Nanobody substitutions against a CIAO1-like protein from Smittium culicis

The chemical problem at this site is that a binder has to cover exposed hydrophobic side chains while satisfying the backbone groups and charges that run between them. The surface, made of strands, loops and a short helix, belongs to the putative cytosolic iron-sulfur protein assembly protein CIAO1-like protein of Smittium culicis, and the sequence may be just one domain. All structures and changes in binding here are computed predictions, and none was confirmed by measurement.

Target: MCKLTEIQVLTGHEGQVWKVRWNPAGDRLLSCSGDKSIRLWAPLNPSILKQIHSPPSRKDSGWTCLFNLDNAHKRAVRHVCFEPTSGQVFASASFDGTCAIWDQNYSKGS

Starting nanobody: QVQLQESGGGLVQAGGSLRLSCAASGNTFIKLAMGWYRQAPGKEREFVAAIDPDGITYYADSVKGRFTISRDNAKNTVYLQMNSLKPEDTAVYYCASLVYDYWGQGTQVTVSS

Structure prediction before any mutation:
Amino acid sequence: MCKLTEIQVLTGHEGQVWKVRWNPAGDRLLSCSGDKSIRLWAPLNPSILKQIHSPPSRKDSGWTCLFNLDNAHKRAVRHVCFEPTSGQVFASASFDGTCAIWDQNYSKGS
Amino acid sequence: QVQLQESGGGLVQAGGSLRLSCAASGNTFIKLAMGWYRQAPGKEREFVAAIDPDGITYYADSVKGRFTISRDNAKNTVYLQMNSLKPEDTAVYYCASLVYDYWGQGTQVTVSS
């Protein structure tokens, strides 16, 4: 039997967390919730972790929320998935009867 | 579609204060983990401070107790209040996401003795 160790609990969702999904590279985690939100999670860069003065115990392994789409859908978000090759785009599905496609990169627009 | 614009830099005497702002444009309902980095001439860019979407903050040892990062989610803006400034704080300050995909142009902070 392998040894299992909980390395961090990711808090912030204000409702049932329905799904989690790793991006294709395995360095980002996507979550969706009954709170109508979608969150992206990742560990902080190791160089940042070494520079942080660390009296607080709120983060055990340096995972942080990179973004919170806190009104992604009008009702619970039941599923999320990344585009399987690059992970640049992800989709969500909701009890509001819609699917949404989200682009993670932001660029200049007019 | 997020663009980052820093402001608030300038020349200040040691012991003084400045407040930097970073306005994000584009998709305003996304709340991003944001940070400040700085780069002095001839040195590598270094981490200063960060704030996650829930308001949890992180500071480099060199600035803790002197700098305060905050956010106004309604304006999609992140602030860096810099107090008790030292000549060593002289640098170009950059606003960025924690994933390093989006960077501002930088704002110069010069602290004279």

Numbering is sequential along each chain. Initially, the binder's K31 and A33 pair backbone to backbone with target N68 and L66, its D54 forms a salt bridge with target R39, and its framework F47 rests against target I48 and I52. Each step applies substitutions to the best design so far, the incumbent, and is compared with it.

The first variant, Y58→Q in CDR2 with Y102→W in CDR3, gives a predicted affinity loss. Y58 lay against target L44 and I52 and hydrogen-bonded to K59 and T64. Glutamine keeps L44 and finds the W63 backbone but gives up the rest, while tryptophan loses the contact with target Y106. The binder shifts, loosening F47 from the target helix, and either substitution could be responsible.

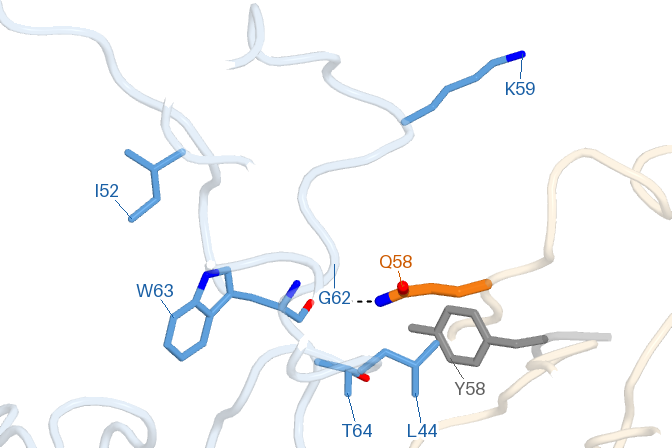
Y58→Q near target L44, I52, W63 and T64, with the old side chain gray, the new one orange and target residues blue. Only one of the repeated predictions is pictured each time, with dashes for its possible hydrogen bonds; the discussion ignores those that don't recur across predictions.

For K31→N in CDR1, Y58→D and Y102→S, the predicted outcome against the incumbent is a loss. Asparagine preserves the backbone pairing with target N68 but cannot replace the salt bridge to D70. Neither D58 nor S102 holds a contact, and the binder shifts again. A short carboxylate is plausibly a poor replacement for a ring lying on leucine and isoleucine.

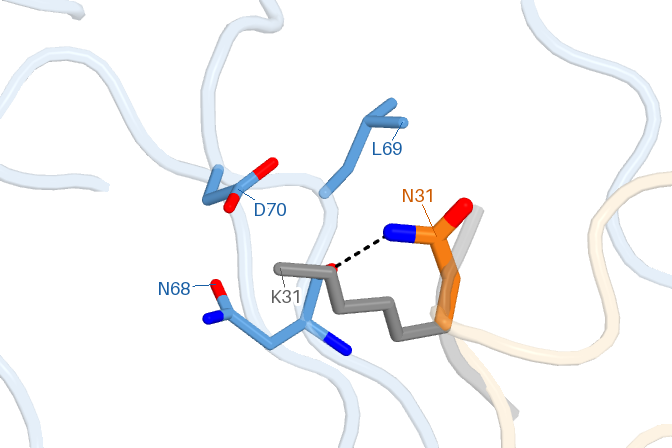
K31→N beside target N68, L69 and D70.

Following I30→G in CDR1 and Y102→F, the target is predicted to be bound about as well as by the incumbent, which stays. Glycine gives up the packing against target F67 and L69, and phenylalanine leaves Y106 and only grazes S107. Both sets of contacts look dispensable here, which casts suspicion on position 58 in the earlier losses.

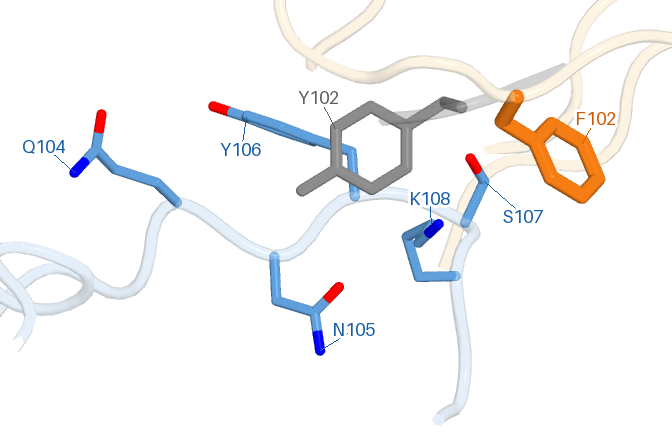
Y102→F near target Y106 and S107.

Owing to A33→F in CDR1, I56→D in CDR2 and Y102→I, the complex is predicted to weaken. F33 keeps alanine's backbone bond to target L66 and adds contact with L44 and T64, but the binder moves and F47 loses target I48. D56 and I102 hold no contacts. The ring may be too bulky for a position so close to the target strand.

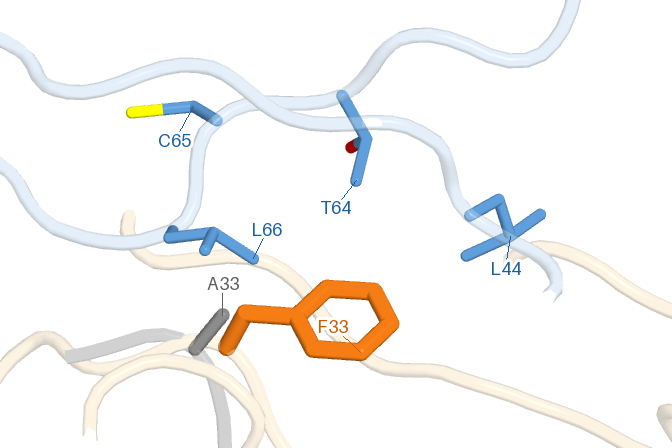
A33→F against target L44, T64, C65 and L66.

The variant with N27→T in CDR1 and Y59→F in CDR2 comes out at predicted parity, so it is not kept. N27 had only brushed target Y106. Position 59 loses its backbone bond to target H53, and the binder's D61 also loses a bond to that histidine, apparently at little cost.

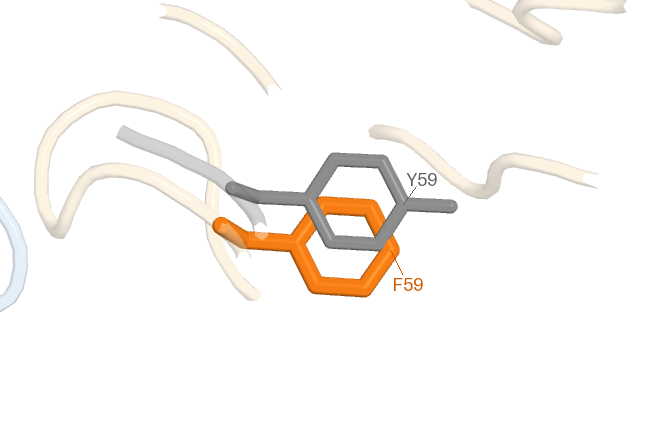
Y59→F, with no target residue close enough to be drawn.

With the incumbent as the reference, the predicted outcome for A33→M, D54→I in CDR2 and Y59→M is a large loss. The complex cannot be modelled reliably, so there are no new contacts to read. Crowding beside target L66 and removing the carboxylate that paired with R39 are both plausible causes.

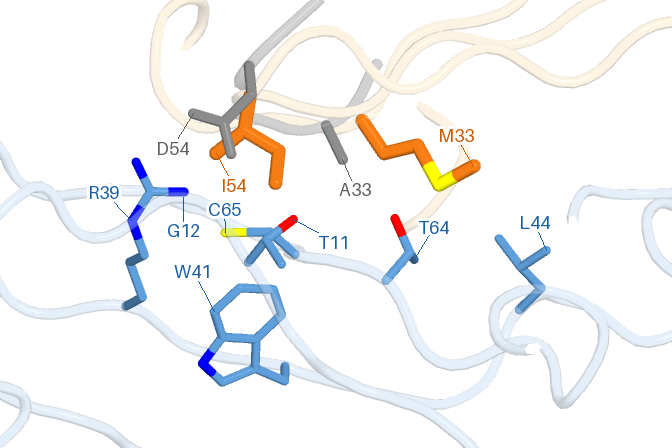
A33→M and D54→I, with target R39, L44, T64 and C65.

After V99→A and Y100→S in CDR3, the target is expected to be bound better than by the incumbent. Alanine retains valine's contact with target L66, and its backbone gains a hydrogen bond to R28. Serine skims target S107 where tyrosine had no lasting contact, and the binder's L32 now meets target Y106. Smaller side chains may let the loop settle closer. Both are carried forward.

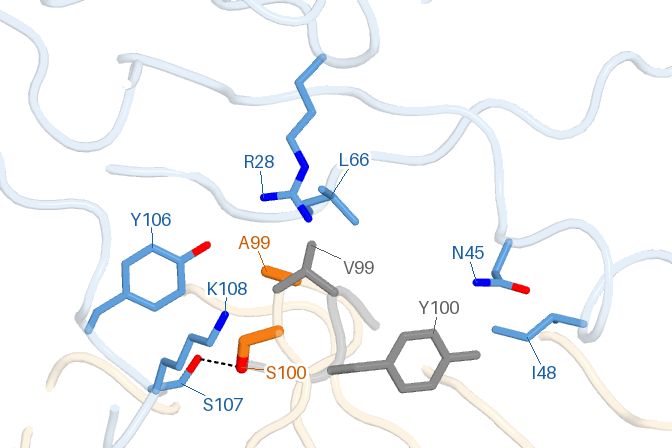
V99→A and Y100→S near target R28, L66, Y106 and S107.

With K31→R and A33→Y, the complex is predicted to weaken greatly. Both CDR1 positions supplied backbone bonds to the target strand, at N68 and L66, and now no trustworthy placement emerges. Arginine conserves the charge, whereas tyrosine adds considerable bulk, so position 33 is the likelier culprit.

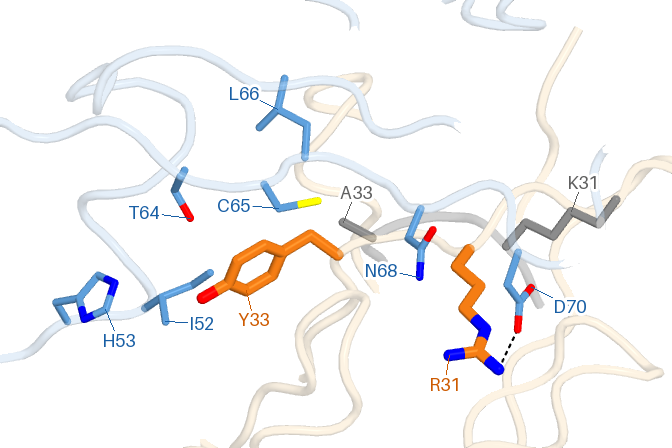
K31→R and A33→Y, with target T64, L66, N68 and D70.

Combining F29→R and K31→R in CDR1 with D52→N in CDR2 yields a predicted affinity gain. F29 had no stable partner, but arginine reaches the backbone of target N71 and A72, a good match for a long hydrogen-bond donor. N52 bonds to target T64, which aspartate only approached, and R31 keeps the N68 pairing. Credit cannot be divided, but tolerance of R31 points further to Y33 in the previous step. All three enter the incumbent.

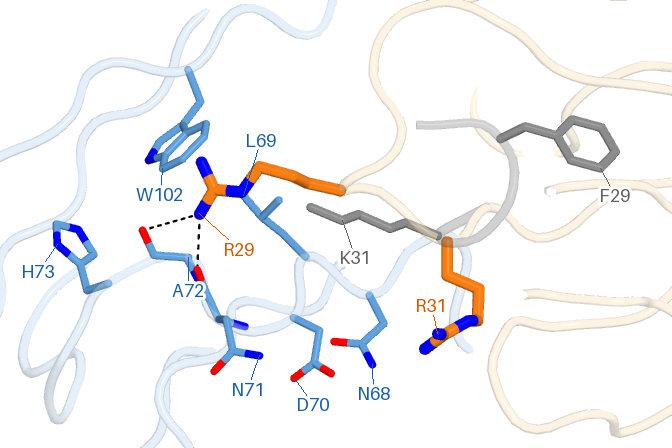
F29→R and K31→R along target N68, D70, N71 and A72.

For D54→S, Y59→W and L98→F in CDR3, the computed outcome relative to the incumbent is a large loss. Serine still hydrogen-bonds to target R39 but no longer offers an opposite charge. W59 remains marginal, and F98 turns a glancing contact with target I48 into firmer packing. The lost salt bridge is the simplest explanation, though the two larger rings may contribute.

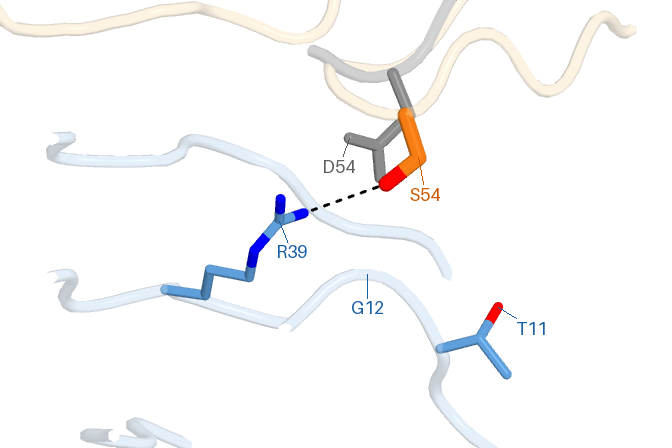
D54→S beside target T11, G12 and R39.

Following R29→I, L32→Q in CDR1 and N52→L, the target is predicted to be bound far worse than by the incumbent. The aliphatic side chains at 29 and 52 cannot make the hydrogen bonds to target N71, A72 and T64. Q32 trades light hydrophobic contacts for a bond to the target Q104 backbone. The binder shifts and loses its backbone pairing with both L66 and N68, which probably accounts for the severity.

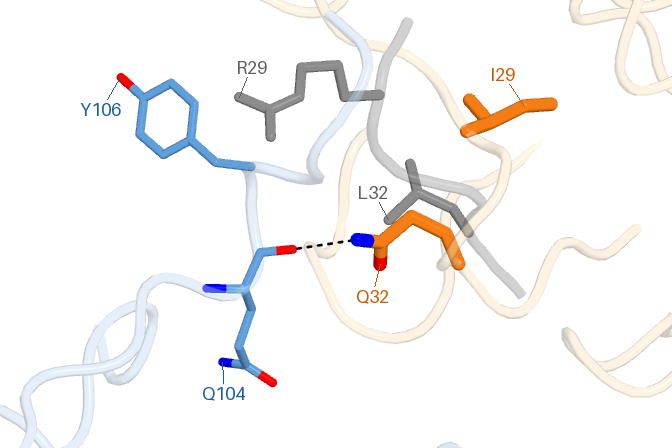
R29→I and L32→Q near target Q104 and Y106, with the old binder laid onto the new pose.

Owing to R29→K, P53→G in CDR2 and Y58→R, the modelled complex weakens. Lysine reaches target N71 but misses A72, and glycine gives up proline's fit against C65, F67 and N68. R58 keeps L44 and I52 and gains a salt bridge to target D60, yet loses T64. The new charge pair evidently does not compensate, perhaps partly because glycine makes the loop more flexible.

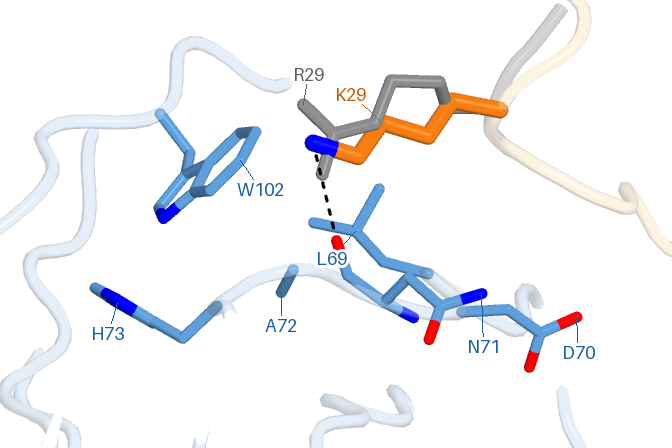
R29→K beside target L69, N71 and A72.

The variant carrying R29→K, A33→I and Y58→F shows a predicted affinity loss. Lysine again misses target A72, and I33 keeps alanine's contacts with L66. Without the hydroxyl, F58 cannot hydrogen-bond to target T64, and it also leaves I52. The binder shifts, pulling its F47 and D61 away from their usual partners. Bulk at 33 or the missing hydroxyl could each contribute.

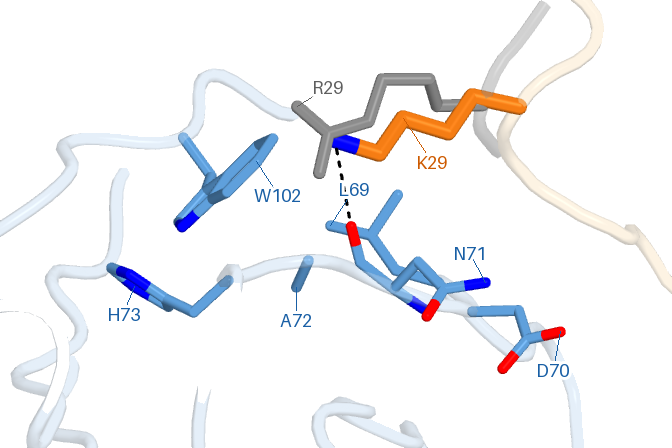
R29→K with target L69, D70, N71 and A72.

Measured against the incumbent's prediction, Y59→F with A99→Y is a wash and is not adopted. Position 59 stays peripheral. Y99 spreads beyond target L66 to L40, F67, Q104 and Y106 and hydrogen-bonds to Q104, but the backbone bond to R28 disappears. That trade may explain why more contact brings no predicted benefit.

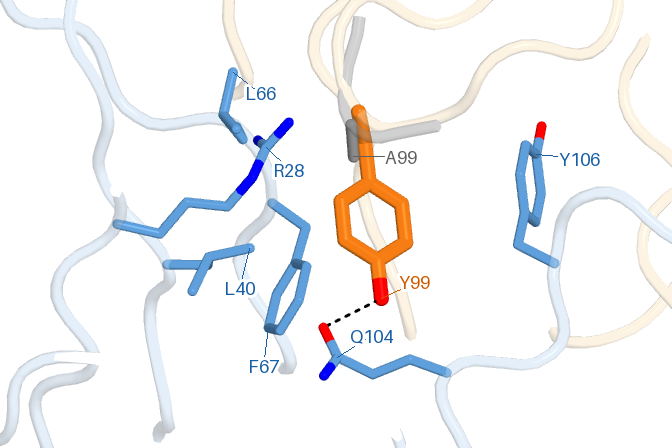
A99→Y among target R28, L40, L66, F67, Q104 and Y106.

After L32→N, N52→D and S100→Y, the target is expected to be bound far worse than by the incumbent. D52 loses the bond to target T64, N32 puts an amide beside hydrophobic L66 and F67, and Y100 contacts Q104 and N105 where serine met Y106. Two of these are reversions of substitutions from earlier gains, but the contacts alone do not explain so large a drop.

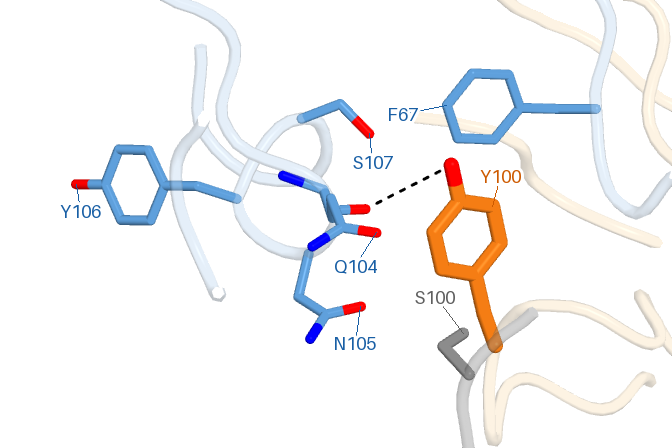
S100→Y near target Q104, N105 and Y106.

With I30→L, Y59→L and A99→Y, the complex is predicted to strengthen. Leucine at 30 covers target F67 and L69, where the incumbent's isoleucine reached only F67, and L59 remains marginal. Y99 lies against target L40, L66, F67 and Q104 and bonds to Q104, this time retaining the backbone bond to R28. Since Y99 previously came with parity, its value may depend on the accompanying residues. All three are kept.

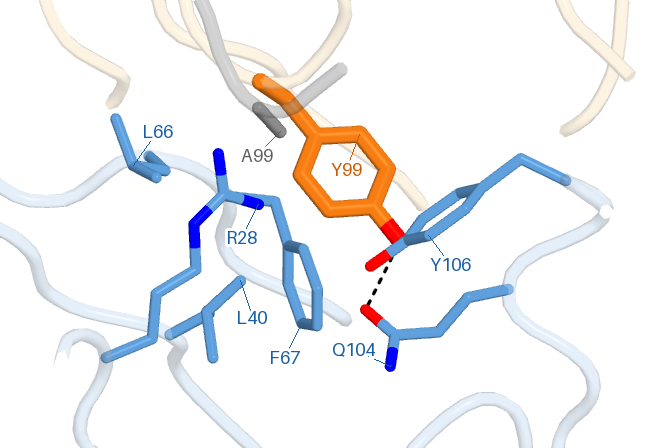
A99→Y with target R28, L40, L66, F67 and Q104.

The combination of L32→A, Y58→E and L59→I gives a predicted affinity loss. A32 still grazes target L66 and F67, and I59 drops a faint contact. Glutamate abandons tyrosine's partners, target L44, I52 and T64, for P46, and the binder shifts so that F47 leaves target I48 and I52. Losing the ring again seems the likeliest cause.

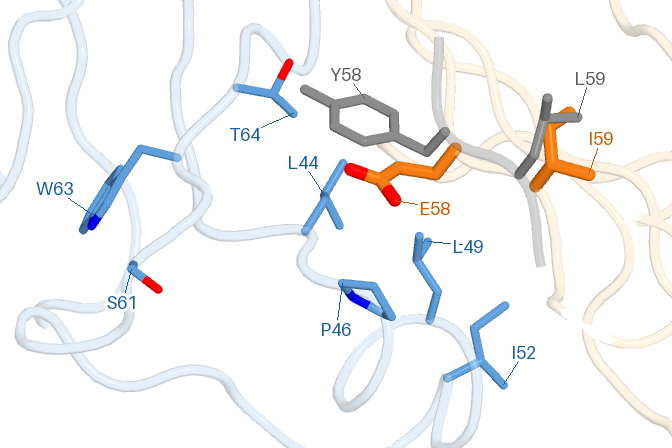
Y58→E and L59→I near target L44, P46, I52 and T64.

The best design overall is the one formed by adding I30→L, Y59→L and A99→Y. It carries R29, L30, R31, N52, L59, Y99 and S100, has a confidently modelled interface, and is predicted to bind far better than the starting nanobody.

Final nanobody: QVQLQESGGGLVQAGGSLRLSCAASGNTRLRLAMGWYRQAPGKEREFVAAINPDGITYLADSVKGRFTISRDNAKNTVYLQMNSLKPEDTAVYYCASLYSDYWGQGTQVTVSS

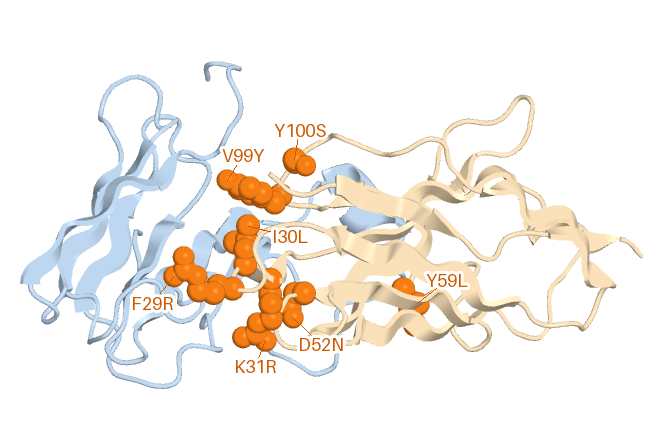
The whole final complex, with the target pale blue, the binder pale orange and side chains that differ from the start as orange spheres.

For this target, the predictions favor a CDR1 whose backbone pairs with L66 and N68, with a small alanine at binder position 33. Arginine at 29 suits the backbone around target N71, and a basic residue at 31 can pair with target D70, although R31 also sits near the like charge of R39. In CDR2, they favor asparagine at 52 for target T64, proline at 53 against C65 and F67, and aspartate at 54 for R39. Tyrosine at 58 supplies both a ring for target L44 and I52 and a hydroxyl for T64, while framework F47 and D61 hold the target helix.

Leucine at 30 and tyrosine at 99 cover the hydrophobic patch around target F67 in the best design, alongside a small serine at 100. Binder positions 27, 59 and 102 appear to matter less. The predictions disfavor enlarging 33, removing the charge at 54, and replacing Y58 or L32. Because every step changed several residues together, these preferences remain inferences about individual positions.